# Editing a nanobody against an S1 RNA-binding domain-containing protein

The target is an S1 RNA-binding domain-containing protein from Streptomyces qinzhouensis.

Target sequence: MPPPLTPRVMAVTTEPQSSEALKHFLNTLRAGEVRTGCVIRVEDREALVELDGFPGPGKALGRIPRGDLTRKAIGHPSEAVSVGQQLTFEVIAVD

Starting nanobody, numbered sequentially rather than by an antibody scheme: QVQLQESGGGLVQPGGSLRLSCIASGRTFSIRAMGWFRQVPGKERTFVSGINWSSGSTYYVNSVKGRFTISRDRAKNTVYLQMNSLKPEDTAVYYCAASLRLSGDTYWGQGTQVTVSS

Backbone model:
């Protein structure tokens, strides 16, 4: 299949520090929805993003695997995104 | 640095409506998101609805979808929650919350009581 046109994110709760409110917010997301966020870290095989829209304490996090960041074949996610970059992405799951 | 002031709570019968407002004020700030939480005695404050400040994207917990509508007026730094088809289980203190773009700090209002009862 061709690479996606829009990066795809899996929304993830931070297990030890996730509040009930953060979990409720993340559970408002549905697969196929287009949302925005900011890259906060670039790891070896994925980018970590903070989803926009949560007005409370803590960060609503998501992960975008290398293969879901861009249409181009890349070796490392830093070839497609940088820390601080604002992205538009599609939600694929809530973990 | 930022103060939030809620208004619009009160007593209403089941099936009724209320409109909550929250004005953000203070020195030099940039809002990332605003929204509403609610709390019943003895439980943690829970997320109800949020809005991304710049894009206007909205978020609702399932129990209020179709009944509550969040909106904002960016010029007035104000967020609104239109609450329709109210049920007794919506009874709570409703808190306005705001997160700021640069600091990551969260600010809270003092809360406004919503009571849905016959």

All structures and outcomes here are computed predictions, and none comes from an experiment.

## CDR2 near target R35 and T36

What does Y to F at position 59, in the binder's CDR2, do to the starting design?

Prediction: Affinity is predicted to be much lower. The tyrosine rests against target F25, L29, R35 and G53 and hydrogen-bonds to R35. Phenylalanine keeps the ring but lacks the hydroxyl, and both the bond and the L29 contact disappear. Binder N62 gains a hydrogen bond to target R30, but the polar link to R35 seems to matter more. The starting design remains the running best.

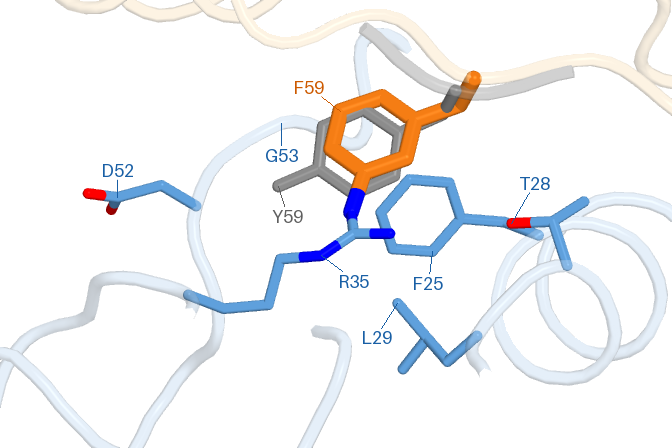
Y to F at position 59 near target F25, L29, R35 and G53, with the old side chain gray, the new one orange and target residues blue. Here and below, any dashes link polar atoms that lie close in one sampled model; the discussion ignores those that don't recur across predictions.

How does S to D at position 55, also in CDR2, fare?

Prediction: This variant has higher predicted affinity and becomes the running best. Serine has no stable contact with the target, and aspartate only grazes target T36. Elsewhere, binder R32 now lies against target D52, and binder R101 forms a salt bridge with that same acid. The benefit may therefore be indirect, coming from how the neighboring loops settle.

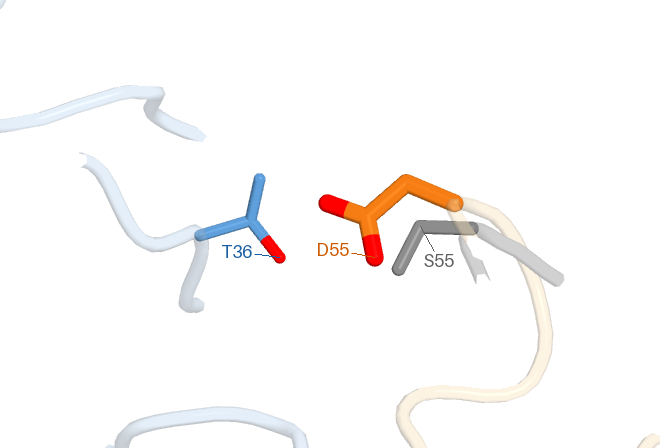
S to D at position 55, with target T36.

With D55 in the binder, what comes of N to T at position 52?

Prediction: Predicted affinity is higher again, and the edit is carried forward. Asparagine at this CDR2 site hydrogen-bonds to target T36, whereas threonine just brushes T36, D52 and G53. Meanwhile, binder R32 gains a hydrogen bond to the backbone of target L51. The shorter, branched side chain may help the loops fit, though its own contacts do not explain the gain.

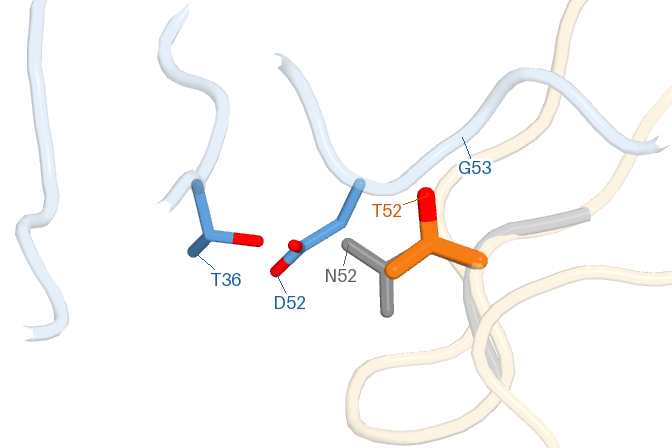
N to T at position 52, beside target T36, D52 and G53.

## CDR3 and the target stretch from E50 to L61

What happens with G to I at position 104, in CDR3?

Prediction: The result is a much lower predicted affinity, so glycine stays. It has no lasting target contact, while isoleucine meets target L61, but with the nanobody in a different pose. Glycine permits backbone shapes that a branched residue resists, so the edit may disturb a CDR3 conformation that the earlier pose needs.

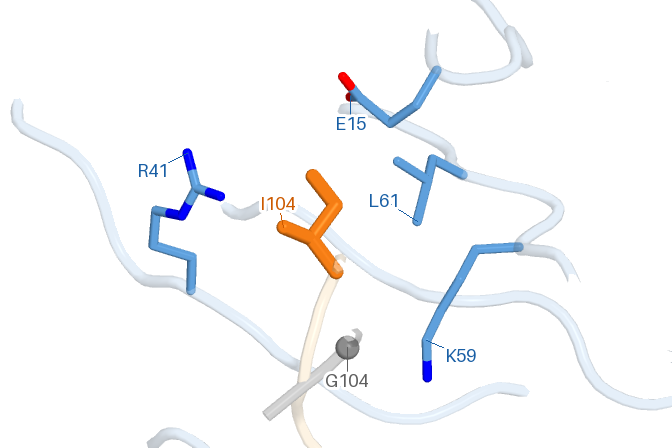
G to I at position 104, with the old binder laid onto the new pose near target E15, R41, K59 and L61.

And S to R at position 99, in the same loop?

Prediction: Predicted affinity is about the same, and the running best keeps its serine. That serine contacts target P55. Arginine retains the contact and adds a salt bridge to target E50 and hydrogen bonds to the backbone of G56 and G58. Binder R32 also adjusts, moving its hydrogen bond from the backbone of target L51 to that of E50 and forming a salt bridge with D52. The richer contacts bring no clear gain here, perhaps because ordering a long, charged side chain and removing its water has a cost.

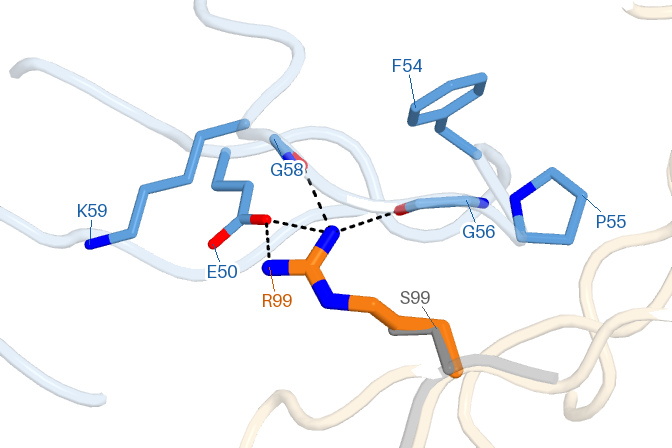
S to R at position 99, with target E50, P55, G56 and G58.

## The CDRs around target D52 to P55

What if a variant combines A to N at position 33, Y to N at position 59, A to M at position 98 and S to R at position 99?

Prediction: Together they give higher predicted affinity, and all four enter the running best. In CDR1, alanine 33 sits against target G53 and P55; asparagine adds contact with F54 and hydrogen bonds to the backbone of G53 and F54. In CDR2, asparagine 59 gives up much of the tyrosine's packing but stays against target F25, keeps the hydrogen bond to R35 and adds one to T28.

In CDR3, methionine 98 only skims target P55, as alanine does, while arginine 99 again reaches target E50, G56 and G58. Polar side chains plausibly suit the exposed backbone of this target loop, but this variant cannot assign credit to any single edit.

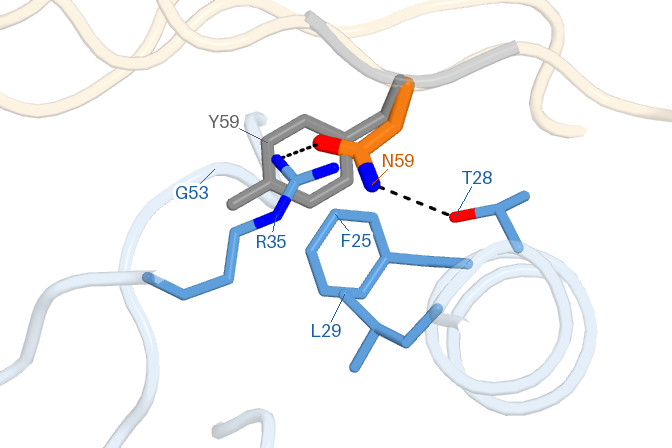
Y to N at position 59, among target F25, T28, L29, R35 and G53.

What follows from combining M to R at position 34, T to D at position 52, D to E at position 55 and S to T at position 57?

Prediction: Predicted affinity is far lower, and none of these edits is kept. In the running best, binder T52 now lies against target D52 and hydrogen-bonds to the backbone of G53. Aspartate loses that bond and puts a negative charge beside the target's acid.

Binder positions 34 and 55 keep their faint contacts with target P55 and T36, respectively. Position 57 loses its light touch on target R35, and the backbone of binder T58 loses its hydrogen bond to that arginine. Charge repulsion is a reasonable suspect, although the edits are not tested separately.

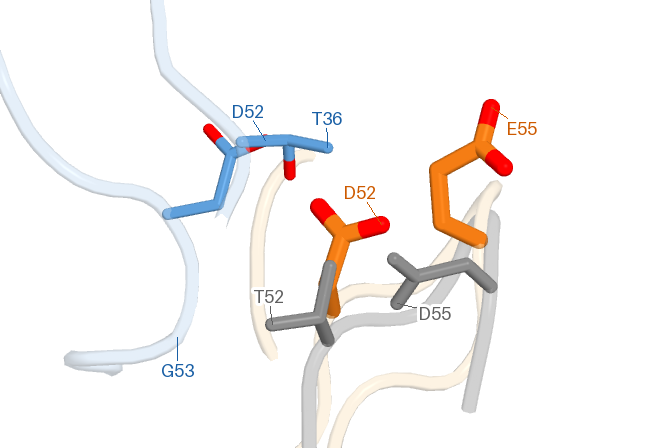
T to D at position 52 and D to E at position 55, with target T36, D52 and G53.

Does G to S at position 50, at the base of CDR2, change anything?

Prediction: There is little change in predicted affinity, so the running best retains glycine. Glycine only just meets target G53 and P55. Serine hydrogen-bonds to the G53 backbone and presses against P55, while binder F47 loses P55 and picks up target H24. A small side chain appears to fit, with gains and losses roughly cancelling.

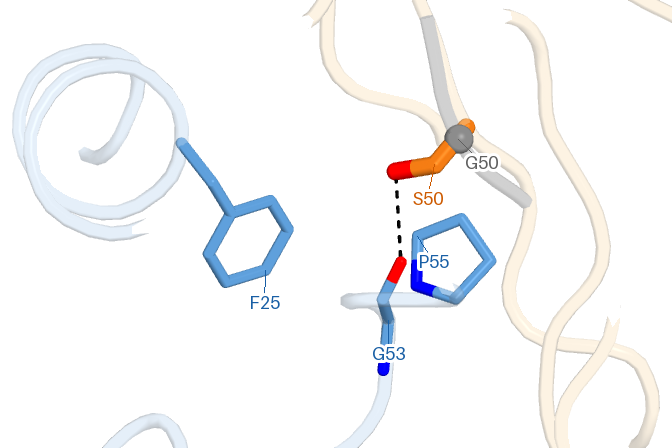
G to S at position 50, near target F25, G53 and P55.

What is the effect of N to I at position 33, in CDR1?

Prediction: Much lower affinity is predicted, and asparagine stays. Isoleucine still covers target G53, F54 and P55 and even reaches D52, but its hydrocarbon side chain cannot make asparagine's hydrogen bonds to the G53 and F54 backbone. It may be burying polar groups without giving them a partner, which the added packing would not repay.

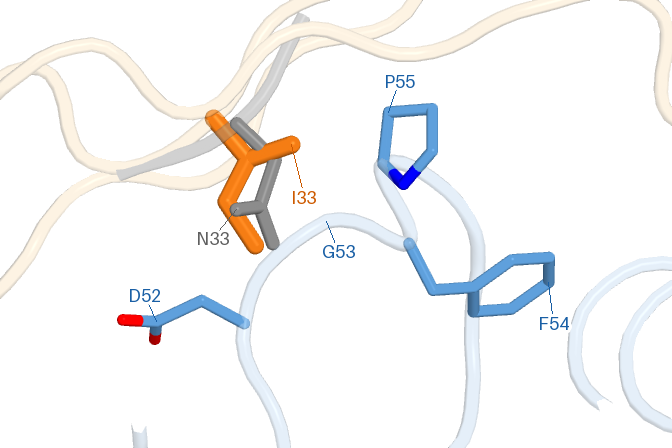
N to I at position 33, against target D52, G53, F54 and P55.

## Contacts with target R35 and E50

How about S to A at position 57, in CDR2?

Prediction: Predicted affinity holds roughly steady, and the edit is not adopted. Both residues make only glancing contact with target R35, suggesting that the serine hydroxyl contributes little. Binder K65 also no longer sits close to the like-charged target R30, with no evident benefit.

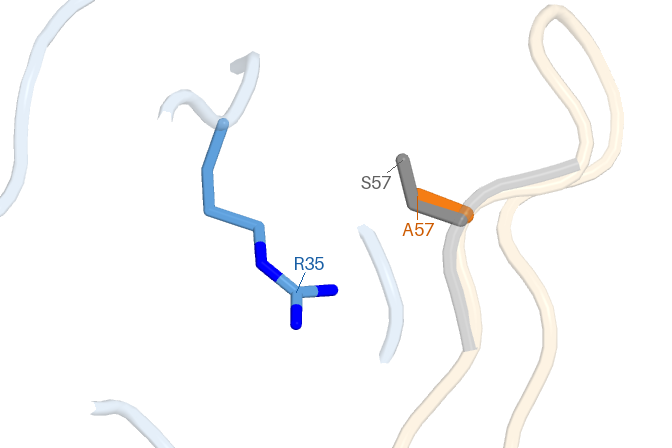
S to A at position 57, beside target R35.

Where does R to G at position 99 leave the design?

Prediction: It has lower predicted affinity, so arginine remains. Glycine keeps only a trace of the contact with target P55 and loses the salt bridge to E50 and the hydrogen bonds to the G56 and G58 backbone. Binder N59 gains packing against target T28, apparently too little to make up for what CDR3 gives away.

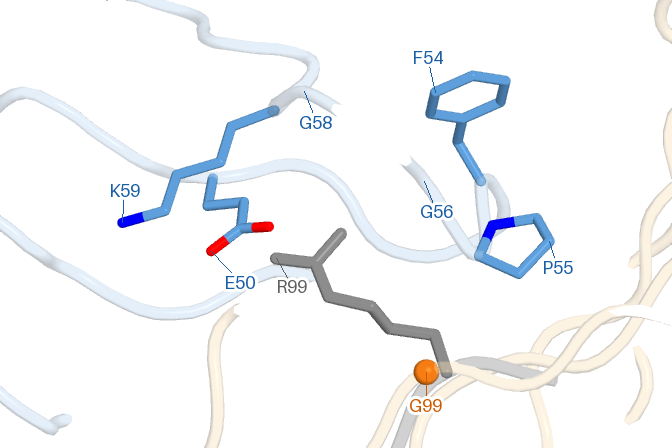
R to G at position 99, with target E50, P55, G56 and G58.

What does N to S at position 59 do?

Prediction: The variant is about level with the running best in predicted affinity, and asparagine is retained. Serine loses the hydrogen bond to target T28 but still contacts F25 and bonds to R35. Tyrosine, asparagine and serine all make that R35 bond, and phenylalanine does not. This suggests that a polar partner for R35 matters more here than an aromatic ring.

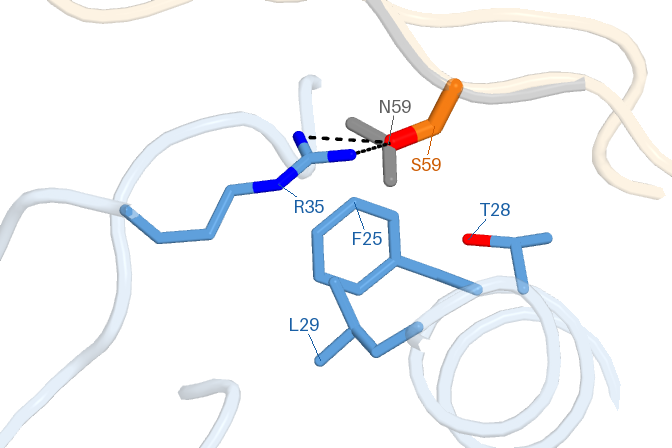
N to S at position 59, near target F25, T28, L29 and R35.

What about R to S at position 99, which restores the starting residue?

Prediction: Predicted affinity is lower, and the running best keeps arginine. Serine holds on to target P55 but makes none of the polar links to E50, G56 and G58. The same two residues were about equal before positions 33, 59 and 98 changed, so the value of arginine seems to depend on the rest of the binder. Its own contacts are alike in both settings and do not explain the difference.

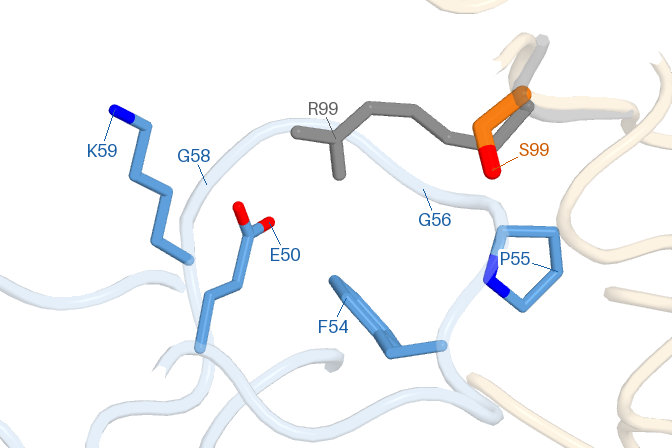
R to S at position 99, alongside target E50, P55, G56 and G58.

## The binder surface facing target E50 to G56

How does the design respond to G to H at position 50?

Prediction: Affinity is expected to be far lower, and the edit is dropped. Glycine lies lightly against target G53 and P55, but the histidine variant cannot be placed reliably on the target, so its contacts are unknown. Since serine is tolerated here, a likely explanation is that the ring is too large for the space.

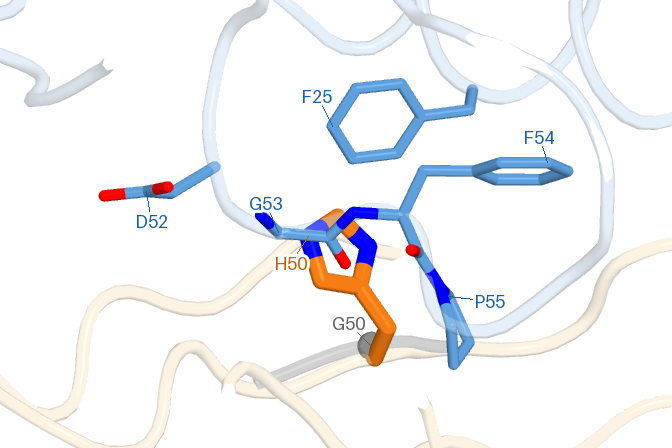
G to H at position 50, with the variant laid onto the earlier design's pose near target F25, G53, F54 and P55.

What comes of R to E at position 32, in CDR1?

Prediction: Reversing the charge gives much lower predicted affinity, so arginine stays. It forms salt bridges with target E50 and D52, lies along E50 and hydrogen-bonds to its backbone. Glutamate loses these interactions and brings a negative charge close to both acids, probably turning attraction into repulsion.

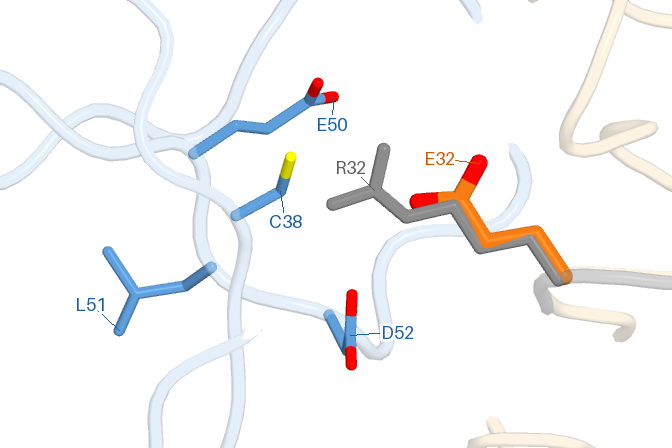
R to E at position 32, with target C38, E50, L51 and D52.

Does M to I at position 98, in CDR3, make a difference?

Prediction: Predicted affinity is essentially unchanged, and methionine remains in the running best. Like alanine before them, both residues have only marginal contact with target P55. The choice between these hydrophobic side chains seems to matter little to the interface.

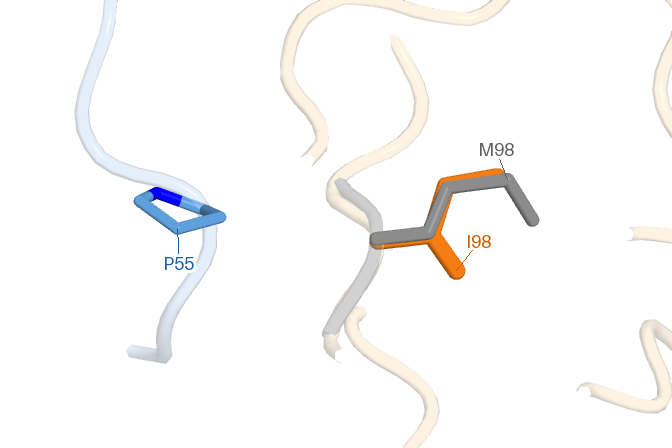
M to I at position 98, beside target P55.

What happens with G to F at position 35, in CDR1?

Prediction: This variant's predicted affinity is much lower, and glycine is kept. Glycine sits just within reach of target P55. With phenylalanine, no trustworthy arrangement of the complex emerges, leaving no contacts to compare. The bulky ring may occupy room that the target loop needs, or it may disturb the nanobody's own packing.

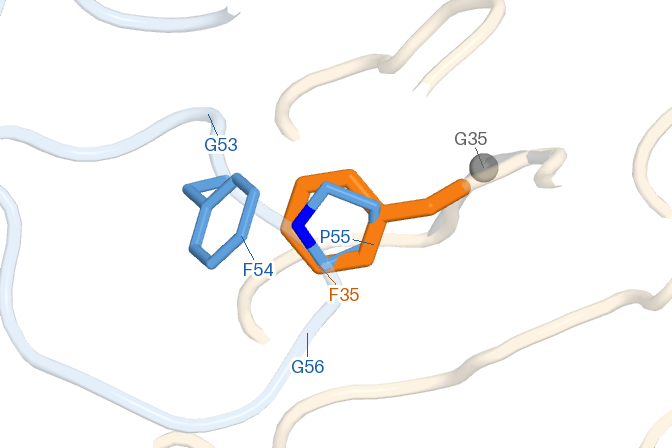
G to F at position 35, with the variant laid onto the earlier design's pose near target G53, F54, P55 and G56.

## The whole interface

The overall best design has much higher predicted affinity than the start. It carries A to N at position 33, N to T at position 52, S to D at position 55, Y to N at position 59, A to M at position 98 and S to R at position 99.

Its sequence is: QVQLQESGGGLVQPGGSLRLSCIASGRTFSIRNMGWFRQVPGKERTFVSGITWSDGSTNYVNSVKGRFTISRDRAKNTVYLQMNSLKPEDTAVYYCAMRLRLSGDTYWGQGTQVTVSS

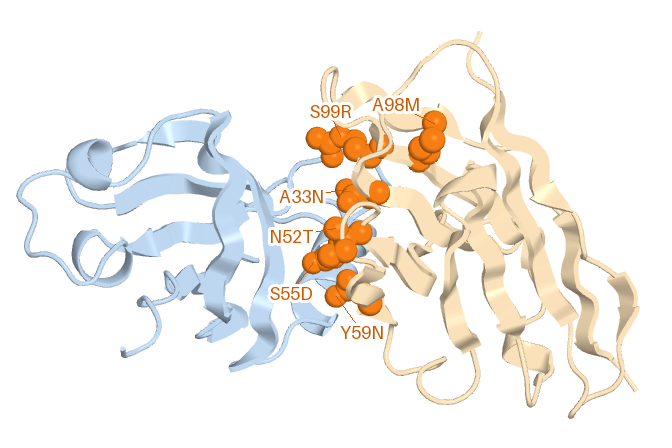
The final complex, with the target pale blue, the binder pale orange and side chains that differ from the start shown as orange spheres.

The predictions favor a binder that cradles the target loop around P55 and offers polar partners to its backbone and nearby acids. Binder F37 and F47 cover target A21, F54 and P55, with A97, T106 and W108 lining the loop from P55 to P57, although no variant tests these positions.

On the binder, the favored polar residues are arginine at 32 for target E50 and D52, asparagine at 33 for the G53 and F54 backbone and, in the final setting, arginine at 99 for E50, G56 and G58. Binder position 59 appears to need a hydrogen bond to target R35, which either asparagine or serine supplies. Threonine at 52 and aspartate at 55 also help, possibly indirectly.

The predictions argue against bulky residues at binder positions 35 and 50, isoleucine at 33 or 104, and phenylalanine at 59. They also disfavor negative charge facing target E50 and D52, clearly at binder position 32 and possibly at 52.